A tryptophan on a helix of the target, a terminase from Eubacteriales, marks a binding site that combines hydrophobic and acidic side chains. The binder is a nanobody. Every structure and outcome here comes from prediction, and none has been measured.

Target: MAGKRQPAASRWSNTPEYVELKNDMLDDLDTRGLVGRQYTDKVQEYMNLWCWLKMLNEDVVTRGVYVEYSNGATQKGTTDNKSLTIATRVSAQMLNIWTALGFREQATSSRPQTGGEDDEL

Starting nanobody and first lead: EVQLVESGGGVVQPGGSLRLSCAASGTIFSAYSMYWYRQAAGIERELIAAIDFVDLIDYVDSVKGRFTISRDNSENTMYLQMNSLRAEDTGLYYCARARPVPVVLLGPSAASSWGQGTLVTVSS

Predicted structure:
Amino acid sequence: MAGKRQPAASRWSNTPEYVELKNDMLDDLDTRGLVGRQYTDKVQEYMNLWCWLKMLNEDVVTRGVYVEYSNGATQKGTTDNKSLTIATRVSAQMLNIWTALGFREQATSSRPQTGGEDDEL
Amino acid sequence: EVQLVESGGGVVQPGGSLRLSCAASGTIFSAYSMYWYRQAAGIERELIAAIDFVDLIDYVDSVKGRFTISRDNSENTMYLQMNSLRAEDTGLYYCARARPVPVVLLGPSAASSWGQGTLVTVSS
């Protein structure tokens, strides 16, 4: 398998945080009887995006939300840090996976019906 | 076993300041979103502040500009700096750890572990 098809190990891969979160998600799915490759592959996809989001945030912390650019001697200014834009898309995909794994339904099904107050923020 | 222990509550005058701490064991805070809730007597717990696993922060409007959430990952500790305290801020303050959720998803159903609470009383 070529290294470009699978992202190189980030500094967040296999960290204690990574391992705890991944096992927490897998254990929860297992207690619900959701076992098999379709679930473990989705958890792995979530964890890959989690690593990306951690690295994108580090870039925003290091370089800020605006970065300088220069288009030659007469054009200088600031532009949005692209890591911030990419992070919003990564966050949305992580939410999609989280929902597909049933974590949203589990949260709402364990409460009395109240008109959706706990689903909002 | 996940254990969350709040501290730093006390009695202060209106306009005063307090700093709350939430120390964790059995879990790594930086893997999860973390929350501060408060509960006044006779009222349900309300979410007041959140910090997610990439340090994005949100507050309810009633505390915005007065309260600051932060996290020290090396100490596995979360903080709530409370300034310009008002009588309506009186209550029991809880920290909570989220389920494995992306970004800020706030509400009691998102929290999986809770502390015992620390009491804040704002009185003249």

Numbering is sequential along each chain, not by an antibody scheme. Mutated residues are always the binder's, and the residues they touch are the target's.

Problem 1. Ser30→Asp, Phe53→Asn and Val101→Leu arrive together. Ser30 hydrogen-bonds to Glu17, Phe53 lies against Trp50, Leu53, Lys54 and Met94, and Val101 touches Trp98. How does the variant compare?

Solution. It scores far below the start, with no reliable pose. Putting a small polar group on a largely hydrophobic patch may hurt, but no single mutation can be blamed.

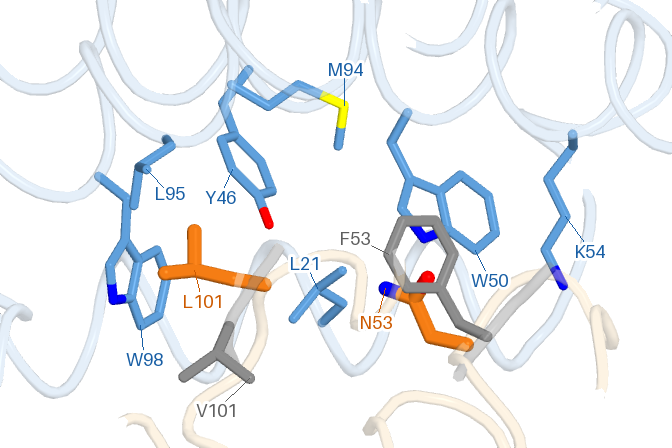
Phe53→Asn and Val101→Leu near Trp50, Met94 and Trp98, with old side chains gray, new ones orange and target residues blue. The close-ups each come from a single predicted structure, whose polar contacts are dashed; the text follows the consensus of the predictions, so the two can differ.

Problem 2. Tyr32 in CDR1 hydrogen-bonds to Glu20 and Asp24 and rests on Glu20 and Leu21. What does Tyr32→Asn do?

Solution. The variant scores far below the start and cannot be placed confidently. Asparagine can form hydrogen bonds, but probably lacks the ring's reach and packing surface.

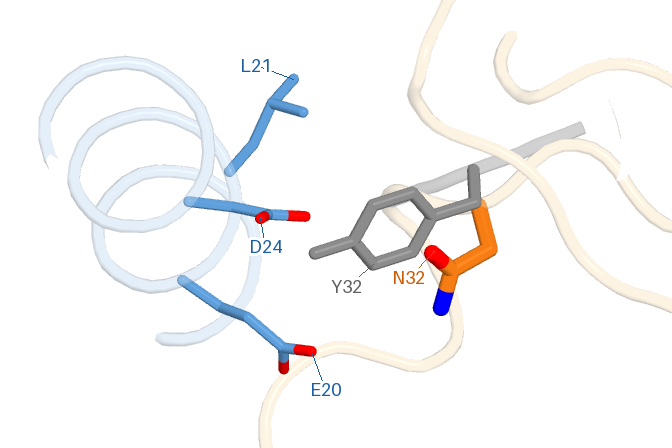
Tyr32→Asn, overlaid on the earlier pose, with target Glu20, Leu21 and Asp24.

Problem 3. Ala31→Tyr enlarges a CDR1 residue that touches Glu17. What follows?

Solution. This scores far below the start, and no dependable complex emerges. There may be too little room for a ring.

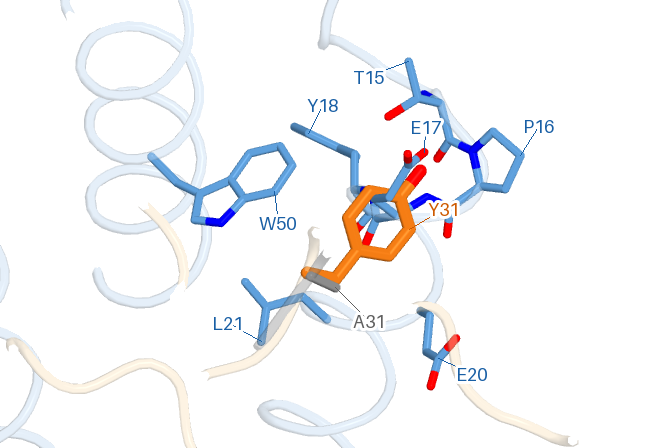
Ala31→Tyr, overlaid on the earlier pose, near target Glu17, Tyr18 and Trp50.

Problem 4. Phe53→Met replaces the CDR2 ring that covers Trp50, Leu53, Lys54 and Met94. How does it fare?

Solution. It scores about level with the start, which stays the current lead. Methionine keeps the Trp50 and Leu53 contacts. The pose shifts, and binder Arg99 gains a salt bridge to Asp28 while some other contacts lapse. A flexible hydrophobic side chain apparently suffices.

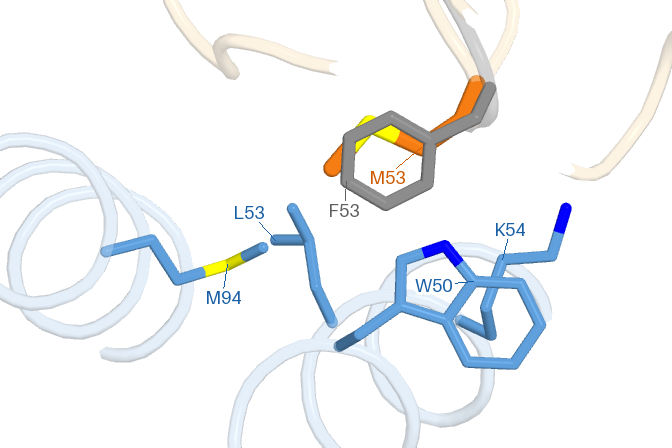
Phe53→Met against target Trp50, Leu53, Lys54 and Met94.

Problem 5. Tyr32→Phe removes the hydroxyl from a side chain that hydrogen-bonds to Glu20 and Asp24. What is the effect?

Solution. The variant scores above the start and becomes the current lead. The ring lies against Glu20, Leu21 and Asp24. In a shifted pose, binder Ala31 gains a backbone hydrogen bond to Trp50 and binder Arg99 a salt bridge to Asp24, while binder Pro100 leaves Asp24, Met25 and Trp98. The ring seems to matter more than its hydroxyl.

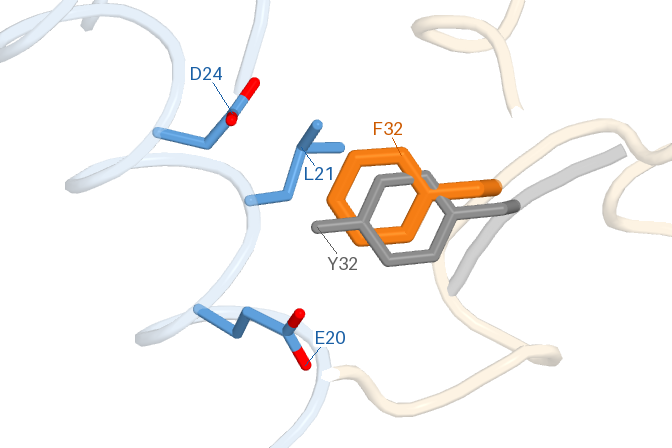
Tyr32→Phe beside target Glu20, Leu21 and Asp24.

Problem 6. Ser30 hydrogen-bonds to Glu17 and, through its backbone, to Lys54. Where does Ser30→Arg land?

Solution. It scores far below the current lead, without a trustworthy pose. Although arginine complements glutamate in charge, it may be too long for this spot.

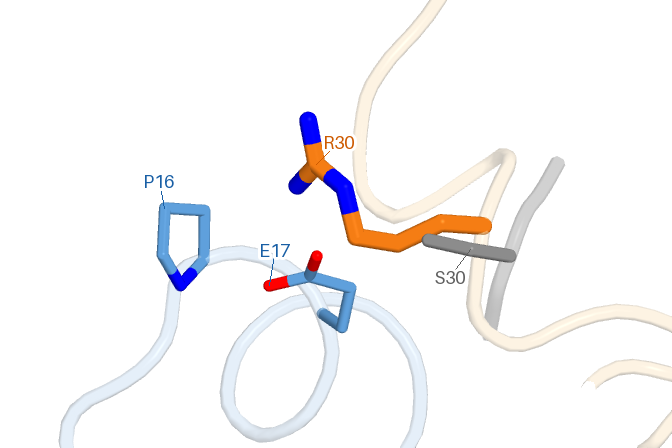
Ser30→Arg, overlaid on the earlier pose, near target Pro16 and Glu17.

Problem 7. This round combines Pro102→Ile, Leu105→Trp and Leu106→Tyr in CDR3. Pro102 touches Leu53 and Ser91, Leu105 grazes Leu95 and Leu121, and Leu106 has no consistent partner. What happens?

Solution. The trio scores far below the current lead, and its placement is uncertain. Added bulk or the loss of proline's rigidity could distort the loop, though the effects cannot be separated.

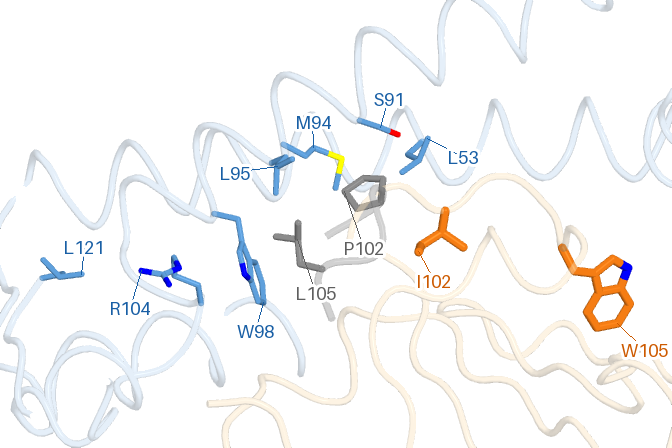
Pro102→Ile and Leu105→Trp near target Leu53, Ser91, Leu95 and Trp98.

Problem 8. Phe32→Tyr comes with Arg99→Tyr and Leu105→Lys. Phe32 touches Glu20, Leu21 and Asp24. In CDR3, Arg99 forms salt bridges with Asp24 and Asp28 and touches Phe103, while Leu105 only brushes the target. What is the net result?

Solution. Scoring above the current lead, this variant takes over with all three mutations. Tyr32 again hydrogen-bonds to Glu20 and Asp24. Tyr99 hydrogen-bonds to Asp24 and spreads over Leu21, Asp24, Met25, Asp28 and Phe103, while Lys105 makes no lasting contact. Tyrosine plausibly suits this partly acidic, partly hydrophobic surface, but the credit belongs to the set.

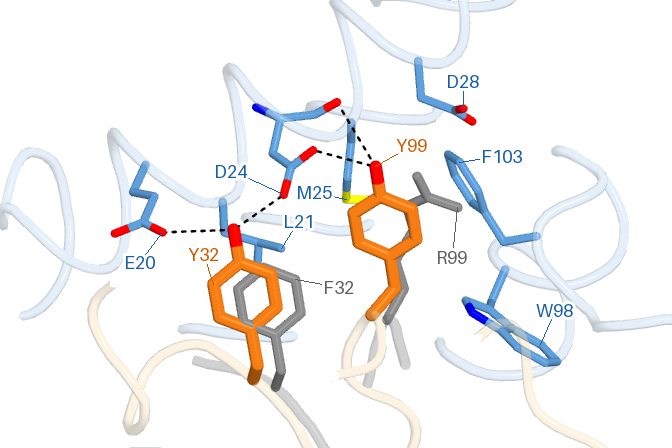
Arg99→Tyr and Phe32→Tyr with target Glu20, Asp24, Met25, Asp28 and Phe103.

Problem 9. Ile28 in CDR1 rests on Pro16, Glu17 and Glu20, with a backbone hydrogen bond to Glu20. How does Ile28→Val compare?

Solution. Valine scores below the current lead. It keeps the same partners, so the contacts do not explain the drop.

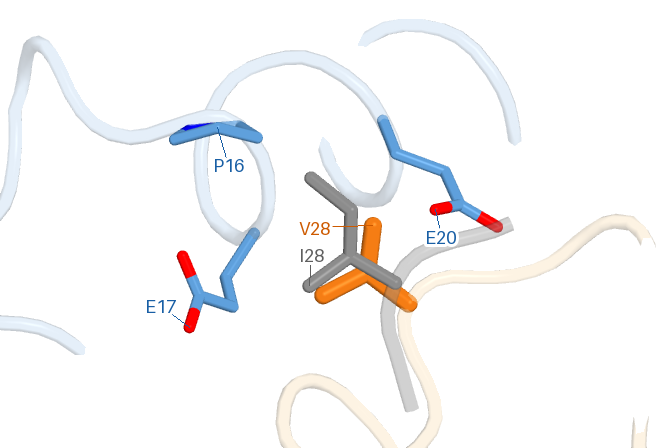
Ile28→Val beside target Pro16, Glu17 and Glu20.

Problem 10. Pro108→Ala alters a CDR3 residue that only skims Trp98 and Arg104. What comes of it?

Solution. The variant scores about the same as the current lead and is not kept. Alanine lightly touches those residues and Phe103, suggesting a peripheral position.

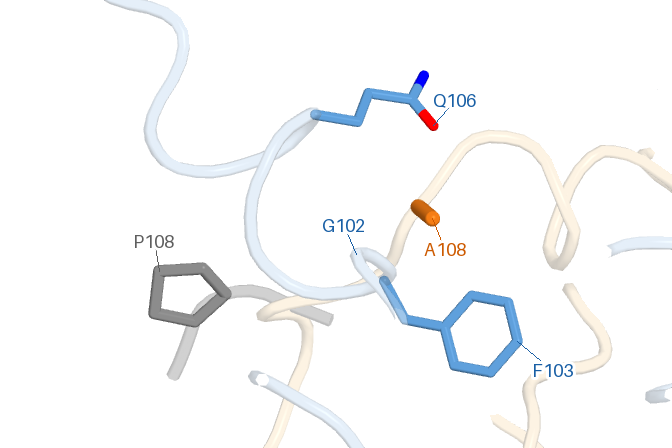
Pro108→Ala near target Gly102, Phe103 and Gln106, with the old binder overlaid on the new pose.

Problem 11. Ala111 in CDR3 has no regular contact with the target. What does Ala111→Met do?

Solution. It scores above the current lead and replaces it. The pose shifts, and the Met111 backbone hydrogen-bonds to target Ser109. The binder's own Ser109 gains hydrogen bonds to Glu105 and the Arg104 backbone, and binder Tyr99 trades Leu21 for Gln106. Methionine may act indirectly, by changing how the loop lies.

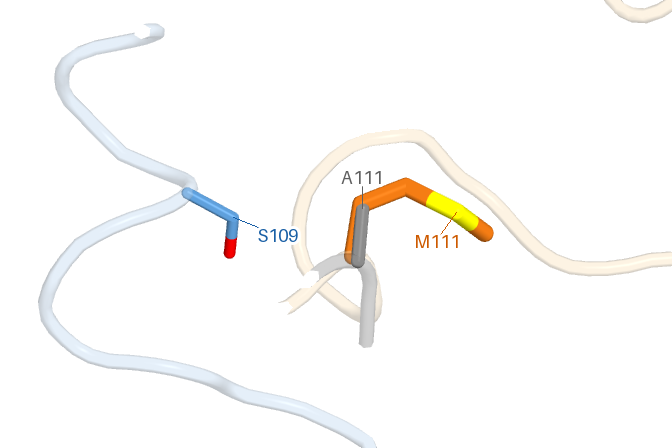
Ala111→Met near target Ser109, with the old binder overlaid on the new pose.

Problem 12. This round makes Thr27→Lys, Ala31→Phe and Ala110→Thr. Thr27 hydrogen-bonds to Glu20, Ala31 contacts Glu17 and Trp50, and Ala110 sits against Trp98 and Arg104. How do they fare?

Solution. Together they score far below the current lead, leaving no credible pose. A ring at position 31 is a suspect, given round 3, but the other mutations may contribute.

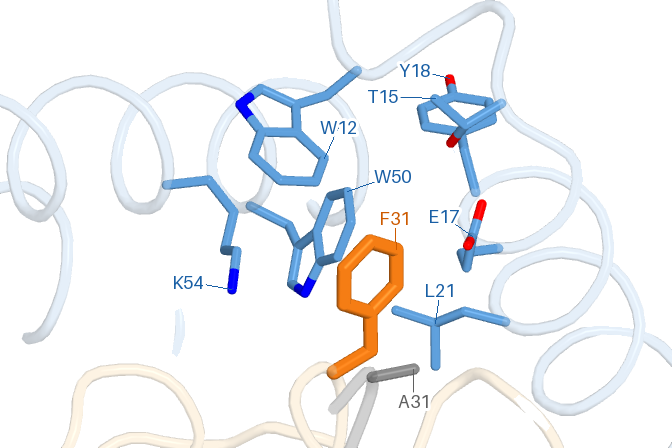
Ala31→Phe among target Glu17, Tyr18, Leu21 and Trp50.

Problem 13. Tyr32→Arg puts a positive charge where tyrosine hydrogen-bonds to Glu20 and Asp24 and touches Leu21. What is the outcome?

Solution. Arginine scores far below the current lead. It forms salt bridges with both acids and still touches Leu21, yet binder Ser109, Met111 and Ser112 lose hydrogen bonds. Charge pairing apparently cannot replace an aromatic ring here.

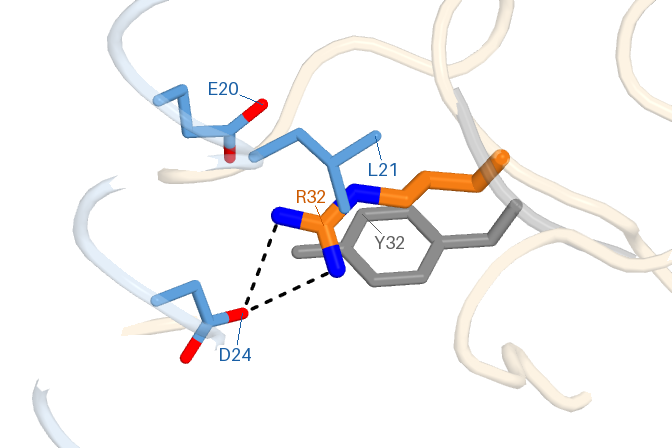
Tyr32→Arg facing target Glu20, Leu21 and Asp24.

Problem 14. Tyr32→Arg, at the same acidic pair, now accompanies Val101→Ile and Met111→Tyr. Val101 touches Leu95 and Trp98, and the Met111 backbone bonds to target Ser109. Where does this combination stand?

Solution. It scores far below the current lead. In a shifted pose, Arg32 pairs with both acids, Ile101 keeps only Trp98, and Tyr111 meets Asp28. Binder Tyr99 loses hydrogen bonds to Asp24 and Trp98. Judging by round 13, Arg32 alone could account for the fall.

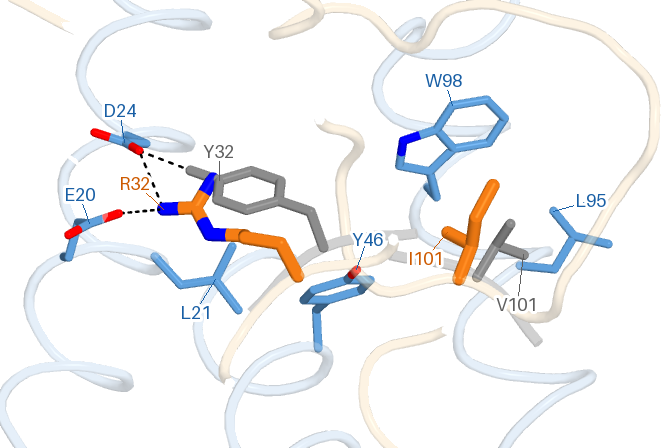
Tyr32→Arg and Val101→Ile with target Glu20, Asp24, Leu95 and Trp98.

Problem 15. Pro100 in CDR3 nestles against Leu21, Tyr46 and Trp50, its backbone hydrogen-bonded to Tyr46. What follows from Pro100→Ala?

Solution. The variant scores roughly even with the current lead, which stays. Alanine retains Leu21 and the backbone bond, so the proline ring seems dispensable.

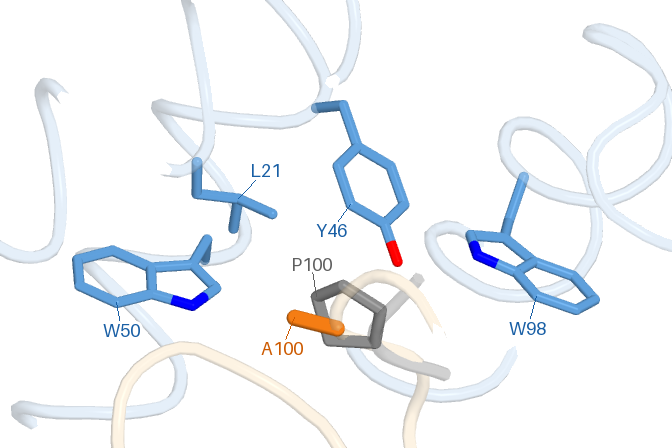
Pro100→Ala among target Leu21, Tyr46, Trp50 and Trp98.

Problem 16. Leu106 now leans on Trp98. How does Leu106→Val compare?

Solution. It scores on a par with the current lead and is not carried forward. Valine still reaches Trp98, which may be enough, although binder Ser112 loses its contacts with Gln106 and Thr108.

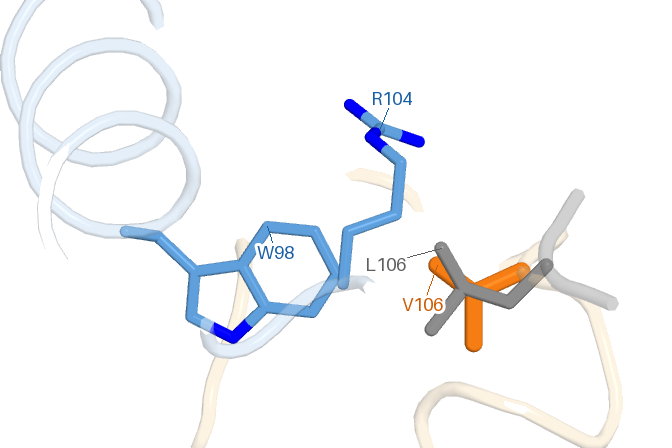
Leu106→Val beside target Trp98 and Arg104.

Problem 17. Ile28→Thr brings a hydroxyl to the position touching Pro16, Glu17 and Glu20. What happens?

Solution. Threonine scores about level, leaving the current lead in place. Its packing narrows to Glu17, but it adds a side-chain hydrogen bond to Glu20. That bond, impossible for valine, may offset the lost packing and some hydrogen bonds lost elsewhere.

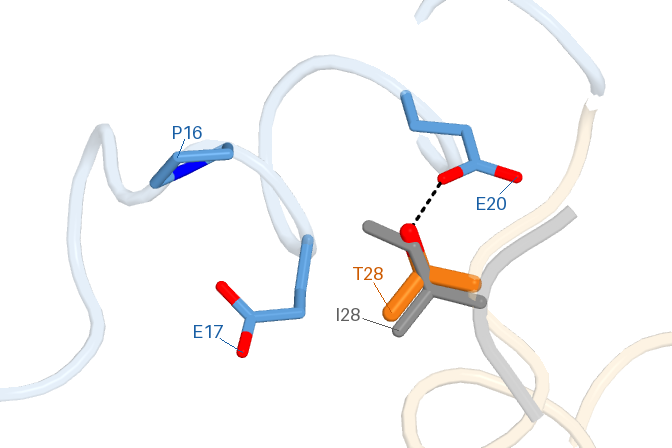
Ile28→Thr beside target Pro16, Glu17 and Glu20.

Problem 18. Pro100→Asp changes the residue lying against Leu21, Tyr46 and Trp50. What is the result?

Solution. Aspartate scores far below the current lead, with no reliable pose. Since alanine is tolerated, the likely cost is burying a charge among hydrophobic side chains.

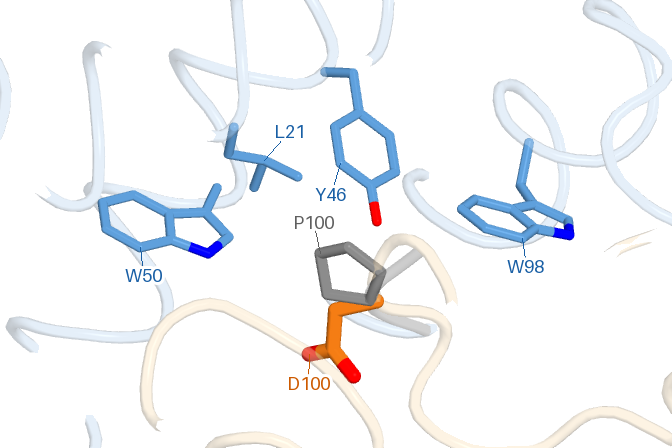
Pro100→Asp among target Leu21, Tyr46, Trp50 and Trp98.

The best design is the lead from round 11. It carries Arg99→Tyr, Leu105→Lys and Ala111→Met, scores far above the start and has a confidently predicted interface.

Final sequence: EVQLVESGGGVVQPGGSLRLSCAASGTIFSAYSMYWYRQAAGIERELIAAIDFVDLIDYVDSVKGRFTISRDNSENTMYLQMNSLRAEDTGLYYCARAYPVPVVKLGPSAMSSWGQGTLVTVSS

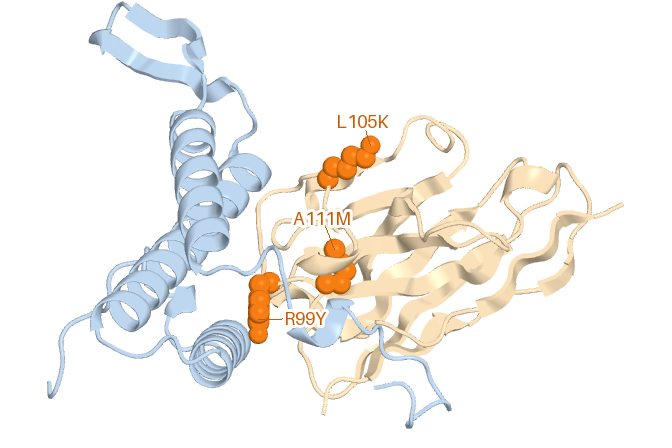
The final complex, with the target pale blue, the binder pale orange and side chains that differ from the start as orange spheres.

Along the target's acidic helix, the predictions favor an aromatic ring at binder position 32, with Thr27 and Arg97 supplying polar contacts nearby. Tyrosine at 99 reaches from Asp24 to Phe103, though it is never tested alone. Binder positions 30 and 31 do best left as serine and alanine, and 28 accepts isoleucine or threonine more readily than valine.

Around target Trp50 and Trp98, the predictions favor nonpolar binder residues: phenylalanine or methionine at 53, proline or alanine at 100, and leucine or valine at 106, with Val101 and Pro102 retained. Binder residues 109 to 112, including methionine at 111, add hydrogen bonds mostly through their backbone. For predicted binding, the changes to avoid are bulk at 30 or 31, asparagine or arginine at 32, and aspartate at 100.